# Reading a minibinder interface with a DUF1877 family protein

The target is a DUF1877 family protein from Burkholderiaceae: MSVMFVACKGLKKFEGIVDDDFRRKHINVDALEIEVNAGWPCLADDLELGSVYMFTESAGFGFKSRLDFVVNLNELAVFAGYDCRMAAADDPKPFRELFRWAAEGVIGPVVSAKLVADFVEWEEPIKALGDDDFYKFYRHMRKIFEFAMNDGCVILSWSDGTLPD

The starting design is an 89-residue minibinder: SKRTKKQKKRYLESLRFLRRQLITYGVEKFPGGKALAAILQEDVEDSEDEDQIDEDDSPEEKERKTFRKATRKLLKEVEEEMAKLEAEL

This is the structural model for those sequences.
């Protein structure tokens, strides 16, 4: 079982007609229909729910093991001081968008850039922990958002590879 | 690649910590726990009848059962990996 993030870049809103033929040819090939997390819609930045955006490039960022991903994400949360008992949406901890992200919806380019800034700021303390596997995870996660910060977005896809053909 | 003994010991300690958090708080309080729970509930075919979601359950009870199922599934995976690492060390 695996975890995969899909990142797109170069999003441009499609202003034409989105009919069945367009969907068959373009959706999940070079176009994306935007989903937005209703509980935290600002994660999508200015990307519009239900609108179609063309993209110039996409990439998958996979993790070999679901368990390994959960272990490393939890270690990052402990490092960041994320309290797993807190319900507060306004906690200013670094990486909080990752810790509170639901499966639905995209992460937009501005949120991606903010996450990159968190990854850059905390890299030296993370590296100093001396855990090579955790540092590899940290760097791999950073690349996802570096890809998407260029007018893009990120989609979380869990272990069964559920992205449509 | 293949882990060293030091890396295996560190990973085992991380799994012990994760196990304690799952037992104490459940998956719903985990980083990304709601997303994880939604994904984990979809693949159980011959399973935990005591957590079976009843159509007549309240929305709150359905959600609680979903989190319990996900917590149990993840806990099982953690304990299996712990046992594997303990055998290797």

The site centres on a helical stretch of the target running from Arg66 to Val78. Around it lie target loops carrying Cys84, Arg85, Ala102, Asp131 and Trp158. The binder meets this surface with three helices and the loop joining the first two.

All structures and binding changes here are computed, not measured. Each step makes one or more substitutions in the parent sequence, meaning the best design so far, and is judged against it.

## Helices 1 and 2 and their connecting loop

Step 1 is Y11H, in binder helix 1, where Tyr11 rests against the target's Val71. With Y11H, the model suggests, the binder may well bind the target much as before. His11 still meets Val71, and a salt bridge appears between binder Arg3 and target Asp68. Either ring seems able to cover the valine, and the parent sequence keeps Tyr11.

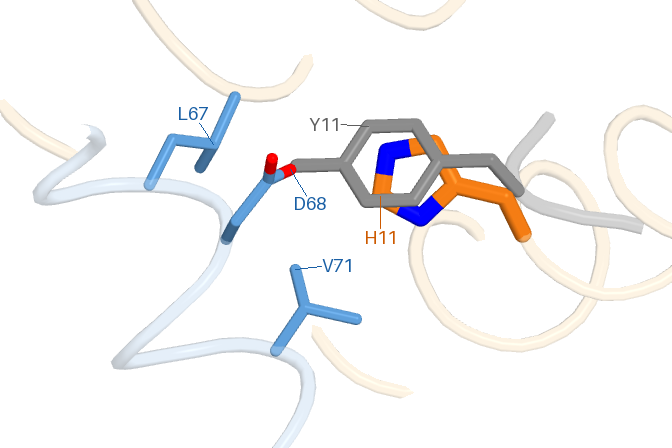
Y11H, with the old side chain in gray, the new one in orange, and target residues Leu67, Asp68 and Val71 in blue. In every panel, a dashed line is a polar contact in that particular model; the description keeps to bonds found in a majority of the models.

Step 2 pairs K29Y with I39A. Binder Lys29, in the loop, touches target Cys84, while Ile39, in helix 2, touches target Trp158. With both substitutions present, the binder's predicted hold stays about level. The new residues keep the same partners, which may explain the small effect. Neither is carried forward.

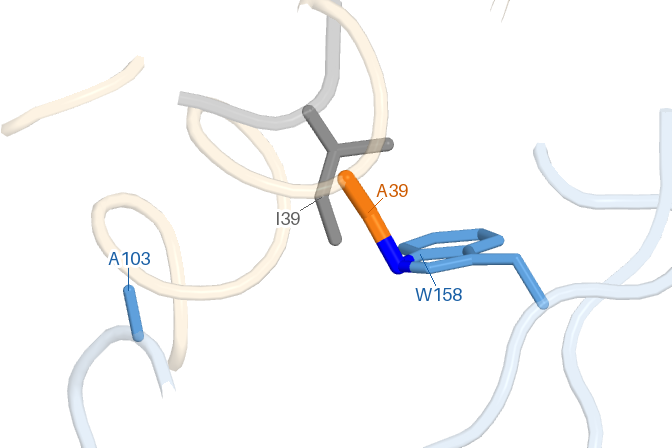
I39A, shown with target residues Ala103 and Trp158.

Step 3 combines F17L and L36I. Phe17 of helix 1 lies against target Val78, and Leu36 of helix 2 against target Val70 and Trp158. Here is what the pair does to this binder: it raises predicted affinity.

Leu17 only grazes target Asn74 and Val78, and Ile36 keeps Val70 but leaves Trp158. Nearby, binder Ile39 gains target Val3 and Arg66, although binder Leu18 loses target Asn74 and Lys29 loses target Cys84. The altered hydrophobic shapes may let helix 2 settle better, but neither substitution can be credited alone. Both enter the parent sequence.

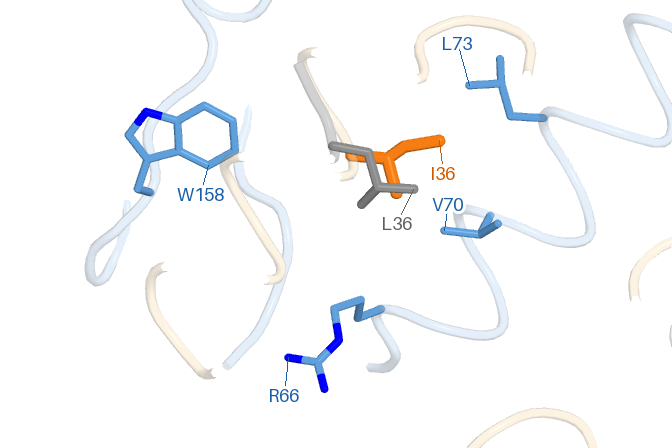
L36I, shown with target residues Arg66, Val70, Leu73 and Trp158.

Step 4 is L40Y, in helix 2, where Leu40 leans on the target's Arg66. The predicted affinity class for L40Y is greatly improved. Tyr40 has the same partner, and a likely advantage is that a flat aromatic ring suits arginine's flat, charged guanidinium group better than leucine does. Binder Lys73 also no longer sits close to Arg66, perhaps easing repulsion, while binder Phe30 loses target Val70. Tyr40 is carried forward.

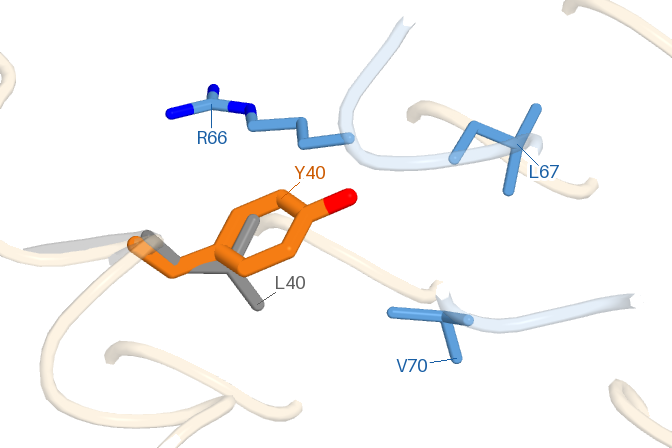
L40Y, shown with target residues Arg66, Leu67 and Val70.

Step 5 is S14N, in helix 1, where Ser14 touches and hydrogen-bonds to target Glu75. The S14N variant is predicted to bind about as well. Asn14 preserves the hydrogen bond, so either small donor appears adequate. Ser14 stays.

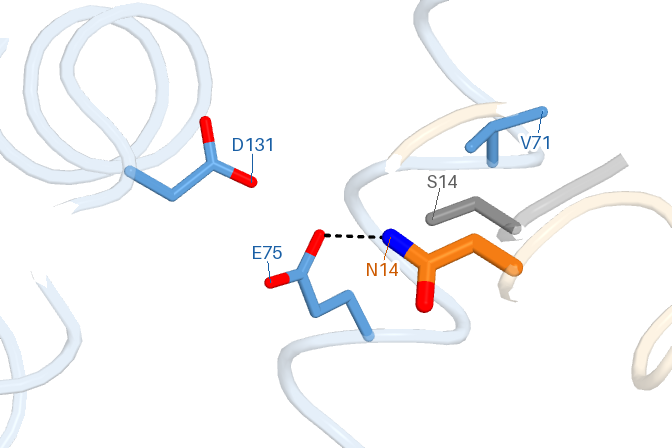
S14N, shown with target residues Val71, Glu75 and Asp131.

Step 6 joins P31M and I39Q. The binder's loop residue Pro31 nestles against target Ala77, Tyr82 and Phe99, while Ile39 contacts target Val3, Arg66, Phe69, Leu156 and Trp158. If we introduce both, what we see in the model is much looser binding.

Met31 now meets target Leu73, Asn74 and Phe99, and the backbone hydrogen bond between binder Gly32 and target Phe99 disappears. Gln39 touches target Met1 and Trp158 and makes a hydrogen bond with Arg66 involving the backbone, but gives up Val3, Phe69 and Leu156. Losing proline's rigidity could unsettle the loop, and a polar amide may suit the hydrophobic patch poorly. We cannot separate these effects, and both substitutions are dropped.

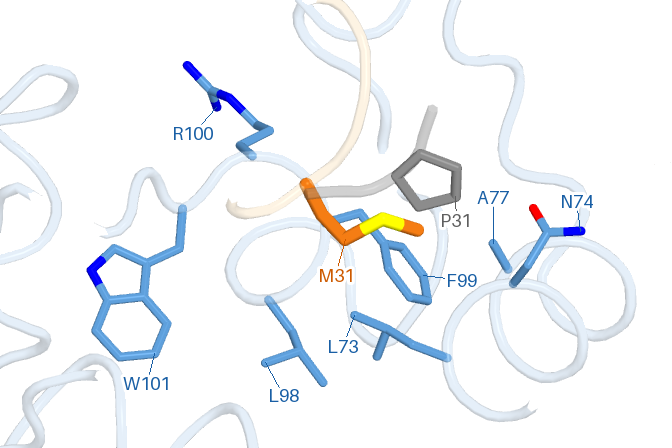
P31M, with surrounding target residues including Leu73, Asn74, Ala77 and Phe99.

Step 7 is F30L, in the same loop, where Phe30 contacts target Asn74. With F30L, the binder may well bind more avidly, according to the model. Leu30 makes only glancing contact with target Val70, Asn74, Cys84 and Phe99. However, binder Pro31 trades target Tyr82 for Asn74, and binder Lys29 reaches target Arg85. The smaller side chain plausibly gives its neighbours room to settle. Leu30 joins the parent sequence.

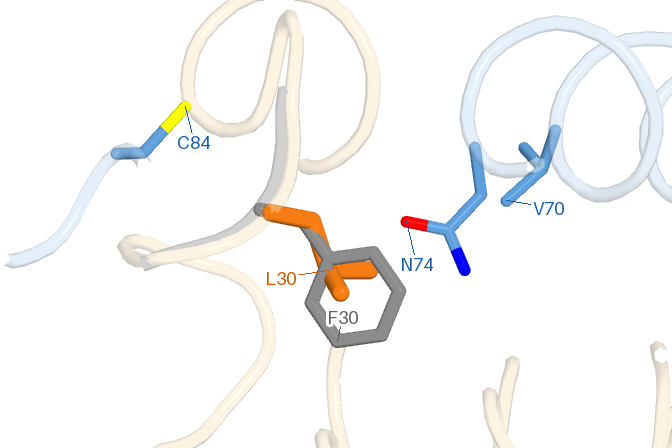
F30L, shown with target residues Val70, Asn74 and Cys84.

## Position 10, helix 3 and the loop after helix 2

Step 8 is R10K, in helix 1, where Arg10 lies against target Asp131. With R10K present, the binder's hold is expected to stay about the same. Lys10 keeps the contact and forms a salt bridge with Asp131, while binder Lys29 loses target Arg85. Salt bridges often repay little more than the cost of taking water away from their charges, which may apply here. Arg10 stays.

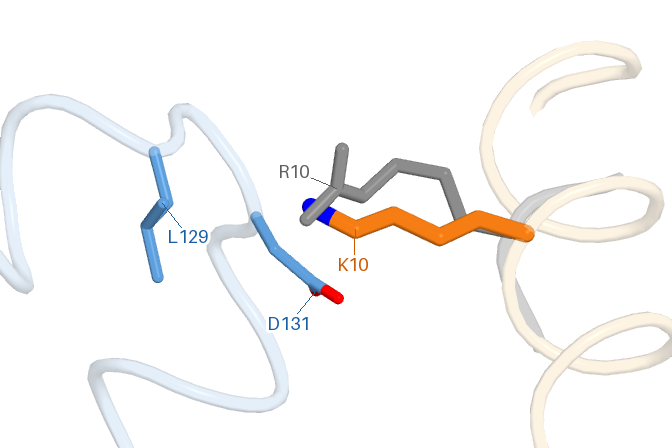
R10K, shown with target residues Leu129 and Asp131.

Step 9, R10L, replaces that same arginine beside target Asp131 with a hydrophobic residue. What this does to predicted affinity is leave it essentially unchanged. Leu10 also touches Asp131, suggesting that the contact does not depend on a positive charge. It is not kept.

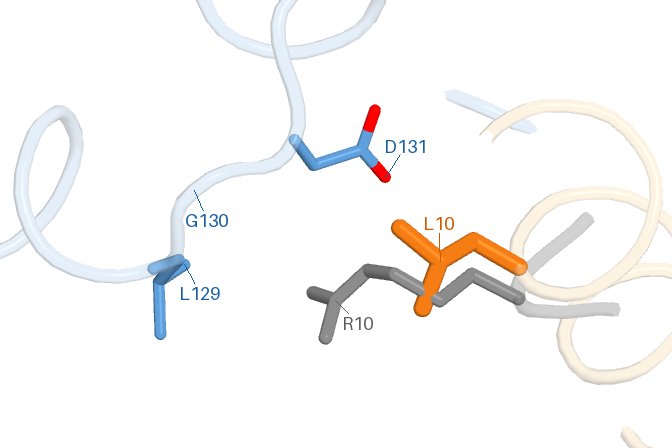
R10L, shown with target residues Leu129, Gly130 and Asp131.

Step 10 combines R10L with K73I. Arg10 meets target Asp131, whereas Lys73, in binder helix 3, has no lasting target partner. The computed affinity class for the pair is unaltered. Leu10 retains Asp131 and Ile73 just brushes target Arg66. Binder Ala35 and Leu74 lose target Ala103 and Val70, respectively, apparently at little net cost. The parent sequence stands.

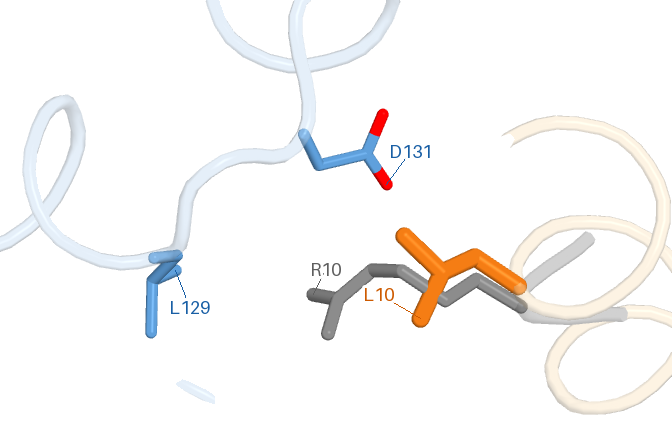
R10L, shown with target residues Leu129 and Asp131.

Step 11 pairs R10L, again beside target Asp131, with D46N, at a binder loop position without a consistent target contact. This variant is predicted to bind about as well as the parent sequence. Leu10 touches Asp131 and Asn46 gains no partner, so the interface seems little disturbed. Neither is retained.

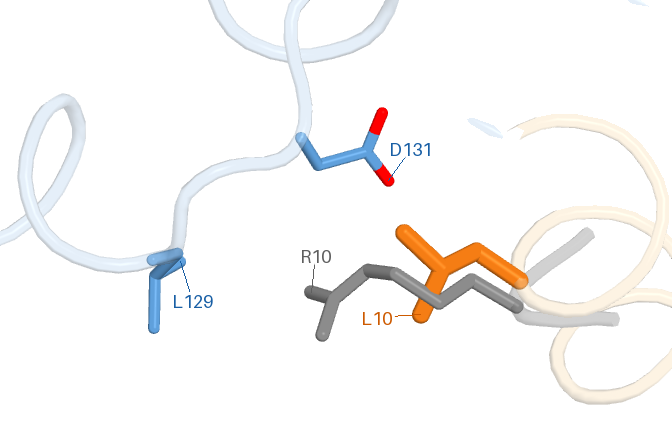
R10L, with Leu129 and Asp131 of the target alongside.

Step 12 makes D46N alone, removing the charge from that unengaged aspartate. If we introduce it, what we see is steady predicted binding. Asn46 likewise finds no regular partner, which argues against two opposing effects having cancelled in step 11. Asp46 stays.

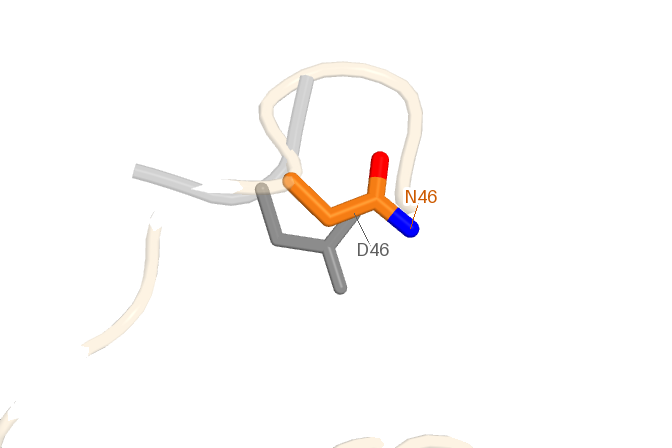
D46N, with no target residue close enough to be drawn.

## Around the target's central helix and its neighbouring loops

Step 13 combines Q21N and I36Y. Gln21 of binder helix 1 hydrogen-bonds to target Asn74, and Ile36 sits against target Val70. With these substitutions, the modelled binder may well bind less avidly.

The shorter Asn21 has no stable contact, while Tyr36 touches target Arg66 and Val70. The binder's loop also rearranges its contacts: Pro31 gains a backbone hydrogen bond with target Asn74, but Gly32 loses its bond to target Phe99. Lost reach at position 21, added bulk at 36, or both could be responsible. Neither is kept.

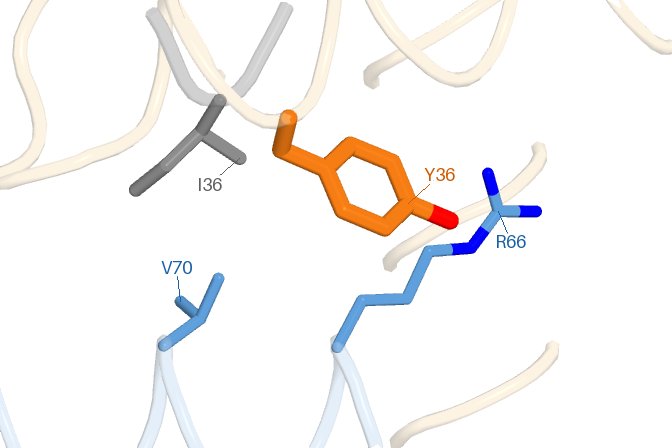
I36Y, shown with target residues Arg66 and Val70.

Step 14, Q21Y, changes only the glutamine that bonds to target Asn74. Provided Q21Y is present, the binder's hold is predicted to loosen. Tyr21 lacks that hydrogen bond and merely skims target Arg85, and binder Pro31 also loses Asn74. Together with step 13, this suggests that glutamine offers a suitable polar group at a suitable length. Gln21 stays.

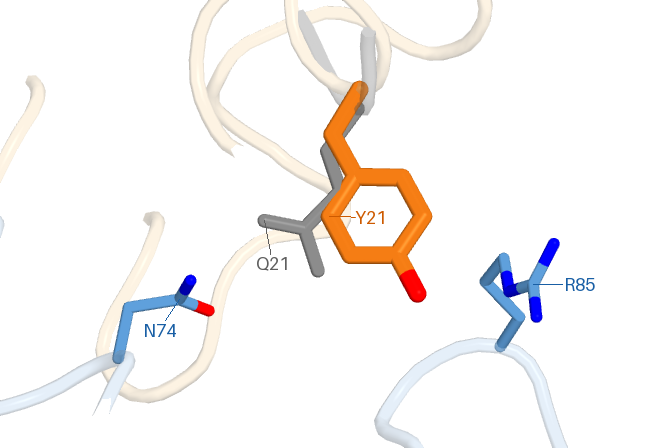
Q21Y, shown with target residues Asn74 and Arg85.

Step 15 pairs S14K with I39L. Ser14 hydrogen-bonds to target Glu75, and Ile39 contacts target Val3, Arg66, Leu156 and Trp158. Here is what the pair does: it keeps computed affinity roughly unchanged. Lys14 loses the hydrogen bond but lies along target Val71 and Glu75 and forms a salt bridge with Asp131. Leu39 retains Val3 and Trp158. Gains may offset losses, or both positions may simply tolerate these residues. The parent sequence stands.

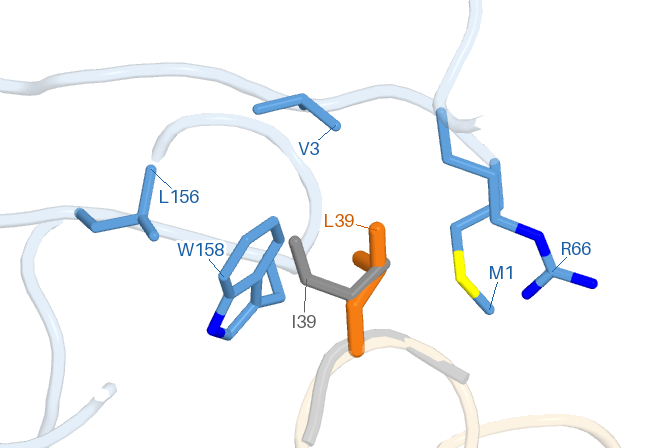
I39L, shown with target residues Met1, Val3, Arg66, Leu156 and Trp158.

Step 16 makes P31R and G32V in the binder's loop. Pro31 touches target Asn74, Ala77, Cys84 and Phe99, and Gly32 bonds to Phe99 backbone to backbone. The predicted affinity class for this pair is compromised.

Arg31 instead meets target Tyr82 and hydrogen-bonds to the backbone of target Asp83. Val32 touches target Leu73, Asn74 and Phe99, but the backbone bond is gone. Binder Ala35 also loses target Ala102 and Ala103, and binder Leu18 loses target Val70. Proline and glycine probably support a close-fitting turn that the larger pair cannot reproduce, though their separate roles are untested. Both substitutions are dropped.

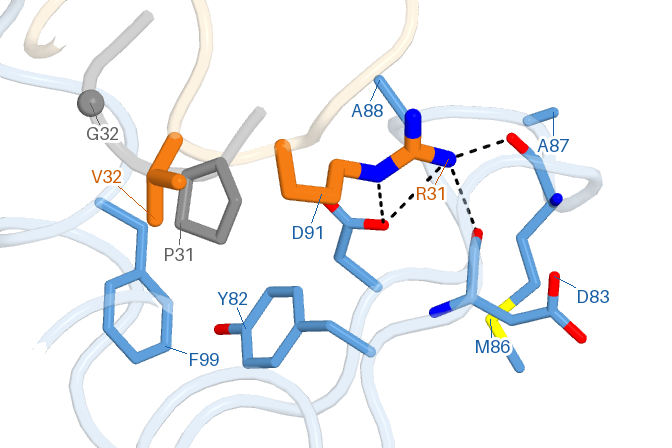
P31R and G32V, with target residues including Tyr82, Asp83 and Phe99.

Step 17 is K73I alone, at the helix 3 lysine that has no persistent target contact. The K73I variant is predicted to bind about as well. Ile73 scarcely reaches target Arg66, and binder Lys29 loses target Arg85. Lys73 already ceased to crowd Arg66 in step 4, so there may be little repulsion to remove. Lys73 stays.

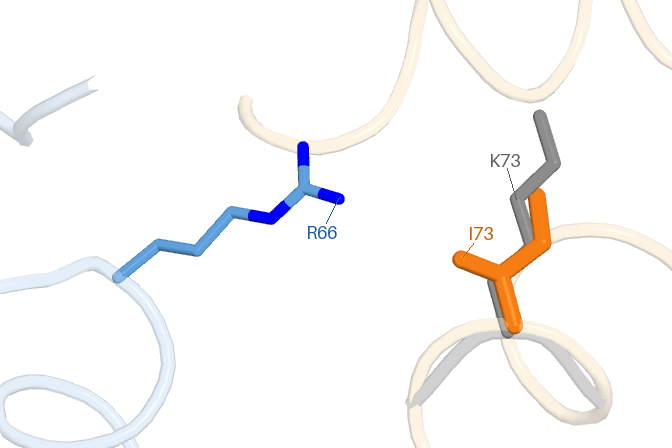
K73I, shown with target residue Arg66.

## The whole interface

The best design of the series carries F17L, F30L, L36I and L40Y. It is predicted to bind far better than the starting design, and its interface is modelled with confidence.

Its sequence is: SKRTKKQKKRYLESLRLLRRQLITYGVEKLPGGKAIAAIYQEDVEDSEDEDQIDEDDSPEEKERKTFRKATRKLLKEVEEEMAKLEAEL

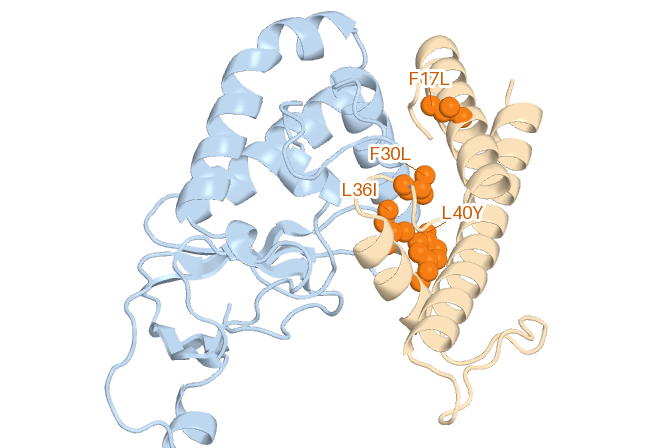
The whole final complex, with the target in pale blue, the binder in pale orange and the side chains that differ from the start as orange spheres.

What does this target want from a binder? The predictions most clearly favor tyrosine at binder position 40, against target Arg66, which also forms salt bridges with binder Asp43 and Glu77. They favor glutamine at 21 to reach target Asn74, and leucine over phenylalanine at 30. They also favor keeping Pro31 and Gly32 with the backbone bond to target Phe99, since every variant that loses this bond has weaker predicted binding.

On evidence from paired substitutions only, the predictions favor aliphatic side chains at binder positions 17, 36 and 39: leucine near target Val78, isoleucine on target Val70, and a hydrophobic residue beside target Trp158. Binder positions 10, 11, 14, 29, 46 and 73 accept the alternatives tried without a clear predicted gain.

The changes to avoid are those that remove the hydrogen bond at 21 or put larger residues into the turn at 31 and 32. A bulky ring at 36 and a polar residue at 39 are also suspect, although neither is tested alone.